Biochemist: The target is a YCII-related domain-containing protein from Bacteroidota: MSEKKHFYLKLVASRPTFAMDMNNEEKAIMQQHVAYWMDLMNQGKVIVFGPVFDPNGAFGVGIVEASSEEEVKTLIDNDPASKINHYEVYPMKAVLPAK

The starting nanobody, numbered sequentially along its chain, is: QVQLVESGGGSVQAGGSLRLSCAASGRTSSIVPMAWFRQAPGKERENVAVISWSGGRTYYAESVKGRFTISRDNAKNTVYLQMNSLKPEDTAVYYCAALAEGSYDDPPNLYESYWGQGTQVTVSS

Every structure and binding outcome here is computed, not measured.

What does E101I/N109P do?

Structural biologist: Predicted binding is about unchanged. In the binder's CDR3, Ile101 gains a contact with target Phe53, while Pro109 gives up asparagine's hydrogen bond to target Gln31. The effects may cancel. The starting design stays.

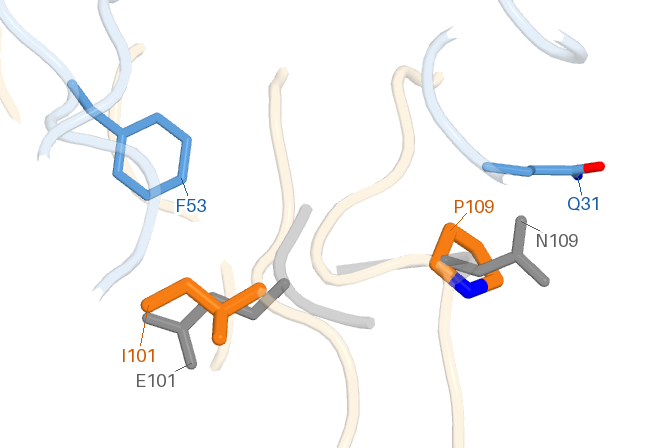
E101I/N109P near Gln31 and Phe53, with old side chains gray, new ones orange and target residues blue. Here and below, any dashes link polar atoms that lie close in one sampled model; the description keeps to bonds found in a majority of the models.

Biochemist: And L99Y/P108V, also in CDR3?

Structural biologist: This mutant is predicted to bind much more weakly, with no reliable placement on the target. Binder Leu99 normally nestles against target Ala19, Met20 and Phe53, and binder Pro108 against target Gln31. Tyrosine may be too bulky there, though either substitution could be responsible.

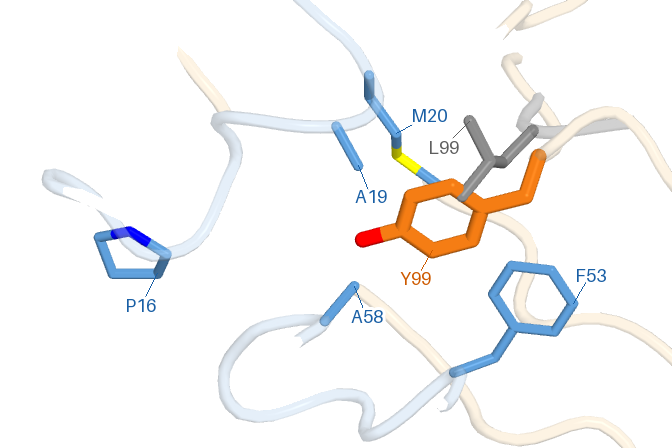
L99Y beside target Ala19, Met20 and Phe53.

Biochemist: How about V32S/R57H, in CDR1 and CDR2?

Structural biologist: It is predicted to bind more weakly. Binder Ser32 still touches target Phe53. Binder His57 keeps target Pro55 but loses arginine's salt bridge to Asp54, a plausible cost for a shorter, mostly neutral side chain.

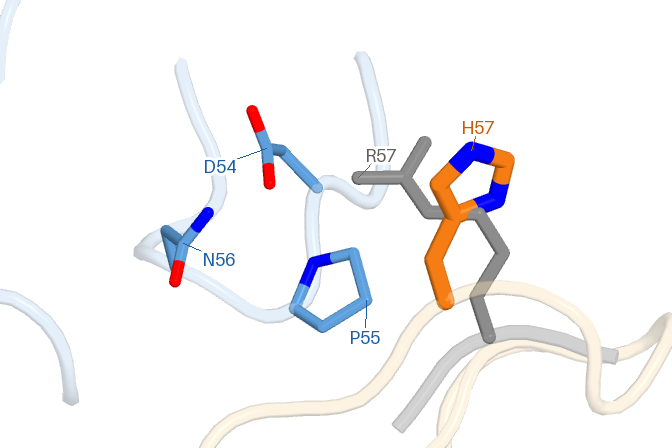
R57H near target Asp54, Pro55 and Asn56.

Biochemist: What happens with Y111D/S113H in CDR3?

Structural biologist: Much weaker binding is predicted, and no trustworthy complex emerges. Binder Tyr111 ordinarily covers target Ala19, Met22, Pro51 and Phe53, a nonpolar patch that probably resists aspartate's charge. Histidine also displaces binder Ser113, which hydrogen-bonds to the target's Met20 backbone.

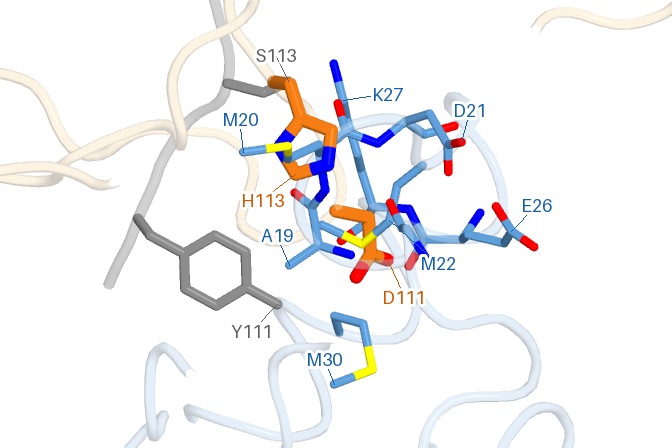
Y111D/S113H laid onto the earlier design's pose, near target Ala19, Met20 and Met22.

Biochemist: And P107Y/Y111F, in the same loop?

Structural biologist: The mutant is predicted to bind more weakly. Binder Tyr107 loses proline's contact with target Met38, and binder Phe111, lacking the hydroxyl, loses target Met22. The whole nanobody shifts, breaking its Arg57 salt bridge to target Asp54.

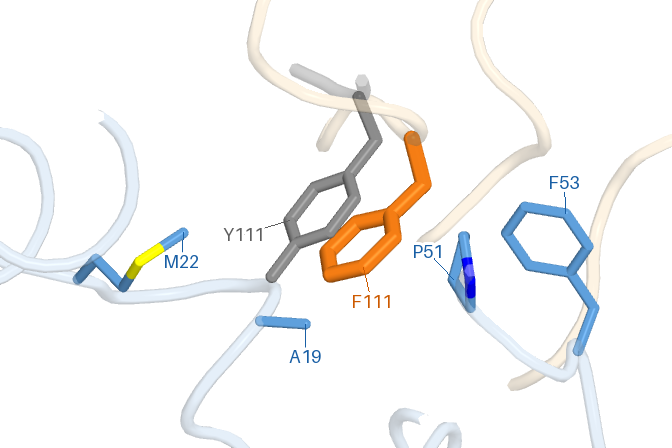
Y111F among target Ala19, Met22, Pro51 and Phe53.

Biochemist: What about V32D/N109H?

Structural biologist: It is predicted to bind more tightly and becomes the best design so far. The contacts don't explain why. Binder Asp32 only grazes target Phe53, and binder His109 brushes target Gln31 without the old hydrogen bond, although binder Pro107 now reaches Gln31.

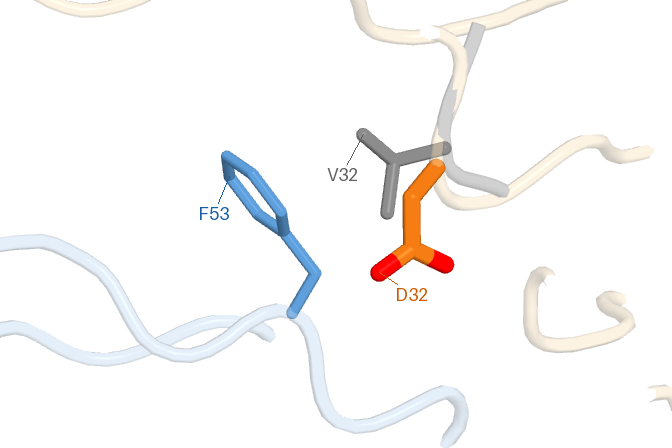
V32D beside target Phe53.

Biochemist: On that background, what does D32G/Y104I/S113D do?

Structural biologist: The prediction is much weaker binding. Binder position 32 still hardly meets target Phe53, and CDR3's Ile104 loses tyrosine's contact with target Met38. Both Asp113 and the binder's framework Trp115 lose their hydrogen bonds to the target's Met20 backbone. Aspartate normally cannot donate such a bond, which may contribute.

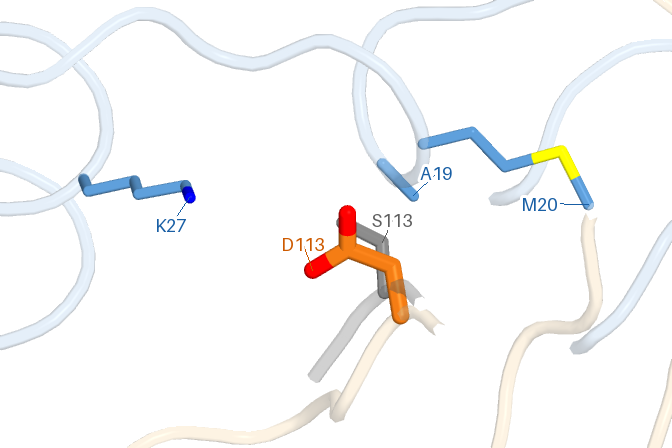
S113D near target Ala19, Met20 and Lys27.

Biochemist: And P33L/P108A?

Structural biologist: This pair is predicted to bind more tightly, giving a new best design so far. CDR1's Leu33 keeps proline's contacts with target Met20 and Phe53 and extends to Asp54 and Pro55. Binder Ala108 loosens contact with target Val34 and loses Met38, but binder His109 now hydrogen-bonds to target Gln31. Leucine's longer nonpolar reach plausibly helps, though it isn't tested alone.

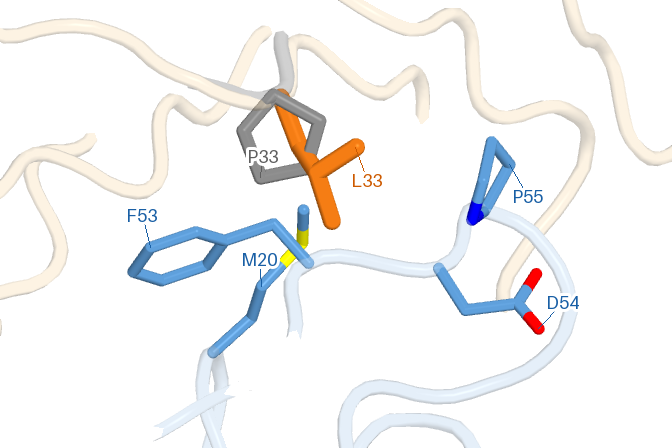
P33L against target Met20, Phe53, Asp54 and Pro55.

Biochemist: Starting from there, how does S52R/H109N fare?

Structural biologist: It is predicted to bind much more weakly. CDR2's Arg52 finds no steady partner, where serine grazed target Pro55. Binder Asn109 keeps the hydrogen bond to target Gln31 but not histidine's packing against it. Either the lost ring or the long, unpaired arginine could matter.

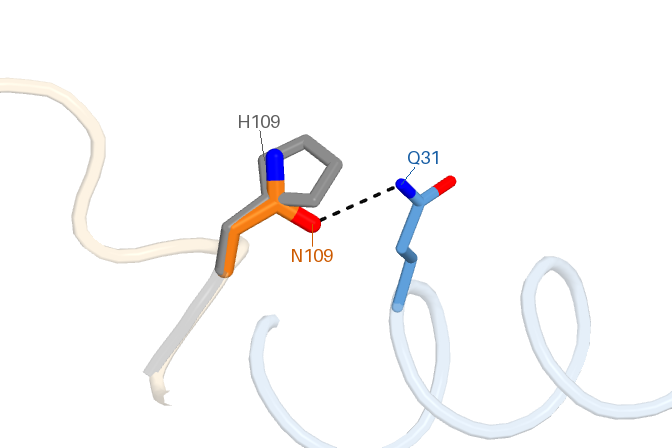
H109N beside target Gln31.

Biochemist: What about Y59N/L99E?

Structural biologist: Predicted binding is much weaker. CDR2's Asn59 retains target Pro55 and Asn56, even adding a hydrogen bond to the latter. Binder Glu99 keeps leucine's neighbours, but burying a charge among target Ala19, Met20 and Phe53 is probably costly.

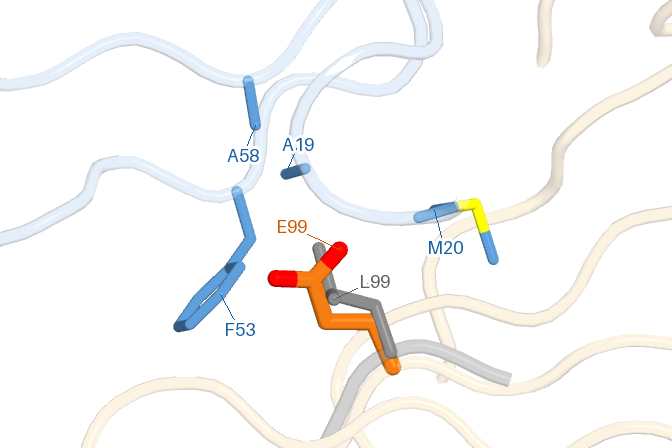
L99E among target Ala19, Met20 and Phe53.

Biochemist: And L99Y/E101R?

Structural biologist: This mutant is predicted to bind much more weakly. Binder Tyr99 touches the same residues as leucine, while Arg101 has less contact with target Phe53 than glutamate does. Binder Leu33, Leu110 and Tyr111 lose target Met20, Pro51 and Ala19 respectively, suggesting that the larger ring crowds its neighbours.

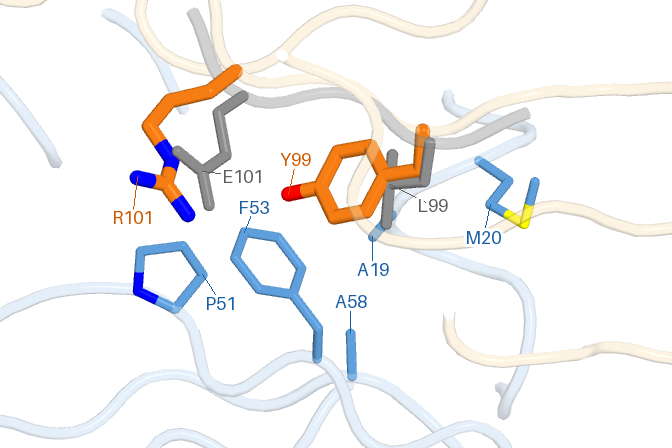
L99Y/E101R near target Ala19, Met20, Pro51 and Phe53.

Biochemist: What comes of R57Y/Y59M/Y111I?

Structural biologist: Much weaker binding is predicted. Binder Tyr57 rests on target Pro55, which arginine now only skims, and binder Met59 keeps target Pro55 and Asn56. Binder Ile111 no longer reaches target Met22, so tyrosine's length and flat ring may be missed.

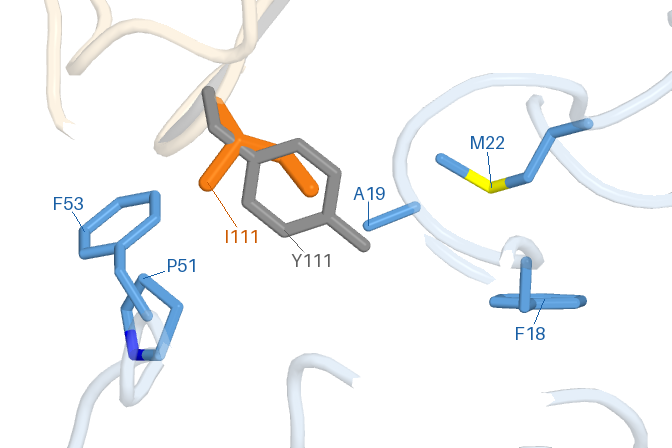
Y111I near target Ala19, Met22, Pro51 and Phe53.

Biochemist: How about S52N/P107S?

Structural biologist: It is predicted to bind about as tightly, so the best design so far stands. Binder Asn52 sits more fully on target Pro55, while binder Ser107 loosens proline's contact with target Met38, perhaps an even trade.

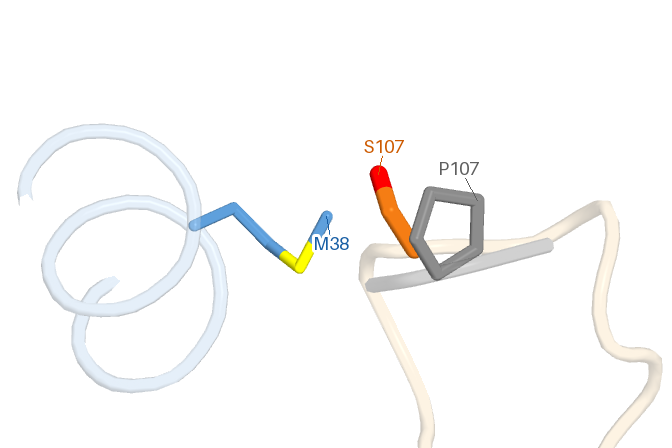
P107S beside target Met38.

Biochemist: And D32E/L99R?

Structural biologist: The pair is predicted to bind much more weakly. Both binder positions keep their partners, but Arg99 puts a long, charged chain against target Ala19, Met20 and Phe53, probably a poor match. Binder Ala35 also loses target Met20, and His109 its hydrogen bond to target Gln31.

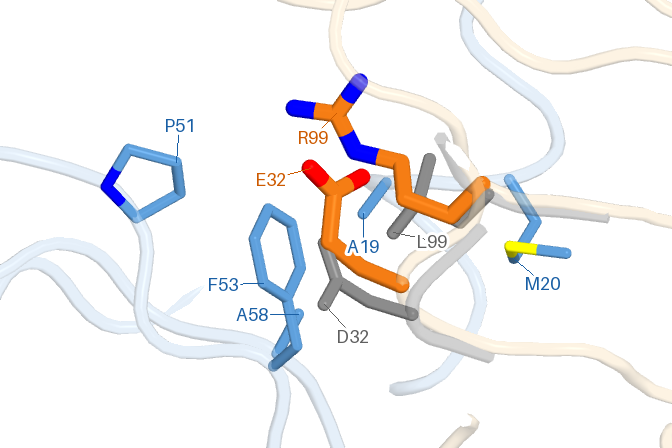
L99R/D32E near target Ala19, Met20 and Phe53.

Biochemist: What does D32I/V50Y/S113Y do?

Structural biologist: Predicted binding is much weaker, with no dependable binding geometry. Before substitution, binder Asp32 meets target Phe53, CDR2's Val50 meets target Pro55, and binder Ser113 bonds to the target's Met20 backbone. Tyrosines replacing such small residues may simply not fit.

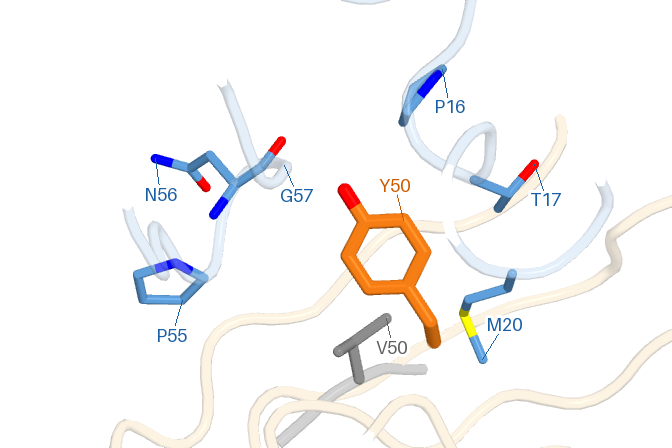
V50Y near target Thr17, Met20 and Pro55.

Biochemist: And Y59L/L110F?

Structural biologist: It is predicted to bind much more weakly. Binder Leu59 keeps target Pro55 and Asn56, and CDR3's Phe110 adds target Gly50 to Val34 and Pro51. Yet binder Trp115 loses target Met20, hydrogen bond included, and Asp21. The bigger ring might lever that end of the interface open.

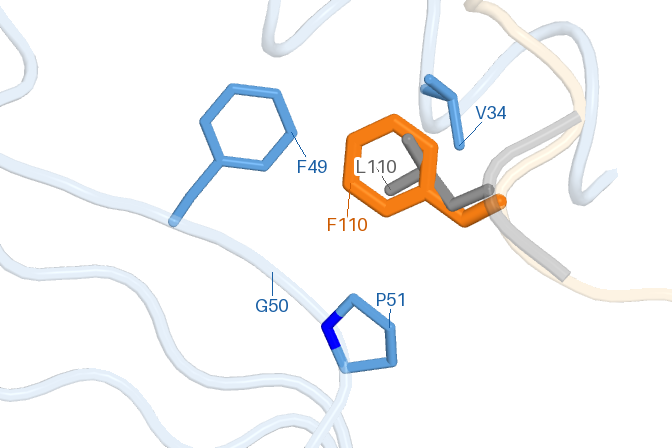
L110F against target Val34, Gly50 and Pro51.

Biochemist: What about R57F/H109T?

Structural biologist: Much weaker binding is the prediction. Binder Phe57 lies on target Pro55. Binder Thr109, like asparagine earlier, hydrogen-bonds to target Gln31 without histidine's packing. That hints that the ring matters in this background, although both mutants carry another substitution.

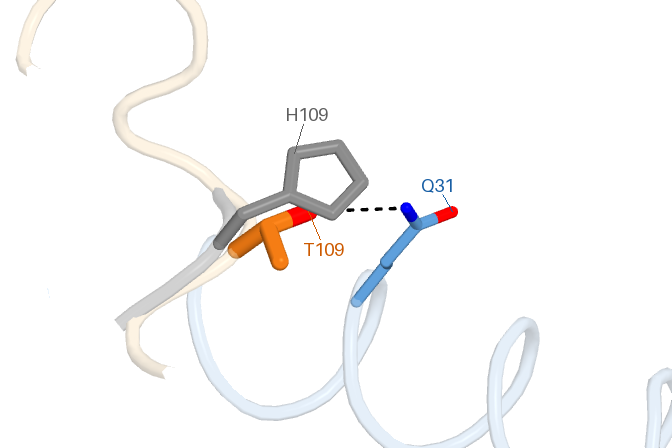
H109T beside target Gln31.

Biochemist: How does E101A/Y111F/S113T fare?

Structural biologist: This mutant is predicted to bind more weakly. Binder Ala101 keeps target Phe53, and binder Thr113 preserves the bond to the target's Met20 backbone. Binder Phe111, however, leaves target Ala19, Pro51 and Phe53 to sit against Met22 and Met30, and binder Leu33 loses target Met20 and Pro55. Tyrosine's hydroxyl may help position the ring.

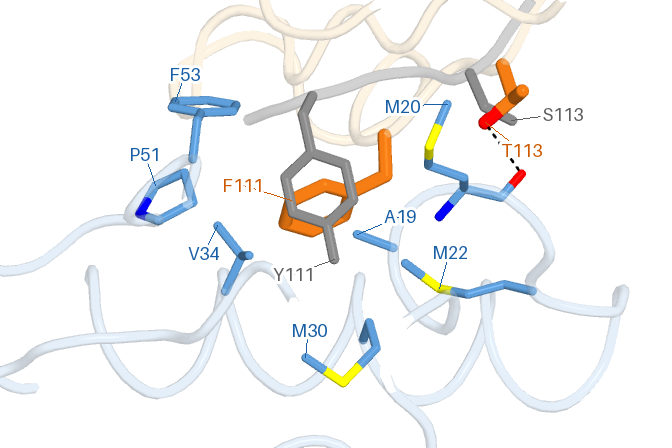
Y111F/S113T near target Met20, Met22, Met30 and Phe53.

Biochemist: And D32V/L99V/G102S?

Structural biologist: It is predicted to bind more tightly and is kept. Binder Val32, the starting residue, touches target Phe53 as aspartate does, and CDR3's Ser102, like glycine, has no steady partner. Binder Val99 gives up target Ala19 but keeps Met20 and Phe53, while binder Val50 now reaches Met20. A smaller nonpolar residue may let Met20 settle in, though no substitution can take sole credit.

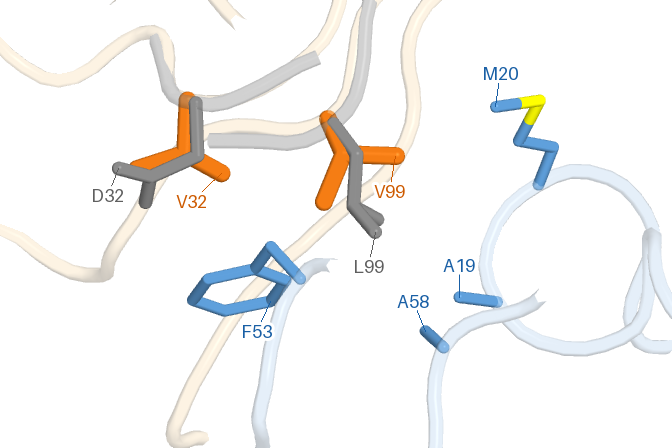
L99V/D32V near target Ala19, Met20 and Phe53.

Biochemist: Which design comes out best overall?

Structural biologist: That last mutant, which differs from the start by P33L/L99V/G102S/P108A/N109H. It is predicted to bind much more tightly than the starting nanobody, with a confidently modelled interface.

Its sequence is: QVQLVESGGGSVQAGGSLRLSCAASGRTSSIVLMAWFRQAPGKERENVAVISWSGGRTYYAESVKGRFTISRDNAKNTVYLQMNSLKPEDTAVYYCAAVAESSYDDPAHLYESYWGQGTQVTVSS

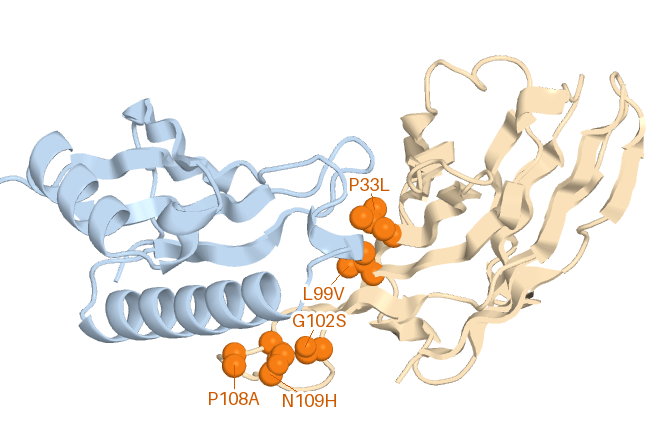
The final complex, with the target pale blue, the binder pale orange and side chains that differ from the start as orange spheres.

Biochemist: So what does this target want from a binder?

Structural biologist: The predictions favor a snug, nonpolar fit around target Met20 and Phe53, with leucine at binder position 33 and valine or leucine at 99. Binder Ala35, Phe37 and Val50 complete the cradle for Met20, whose backbone takes hydrogen bonds from binder Ser113 and Trp115.

They also favor binder Tyr111 across target Ala19, Met22, Pro51 and Phe53, Leu110 against target Val34 and Pro51, and His109 both packing and bonding with target Gln31. Binder Arg57 and Tyr59 are worth keeping beside target Pro55, although the final design has no salt bridge there.

The modelled results argue against charge or an aromatic ring at binder position 99, extra bulk at 50, 110 or 113, and replacing Tyr111. Since every mutant combines substitutions, these preferences remain inferences.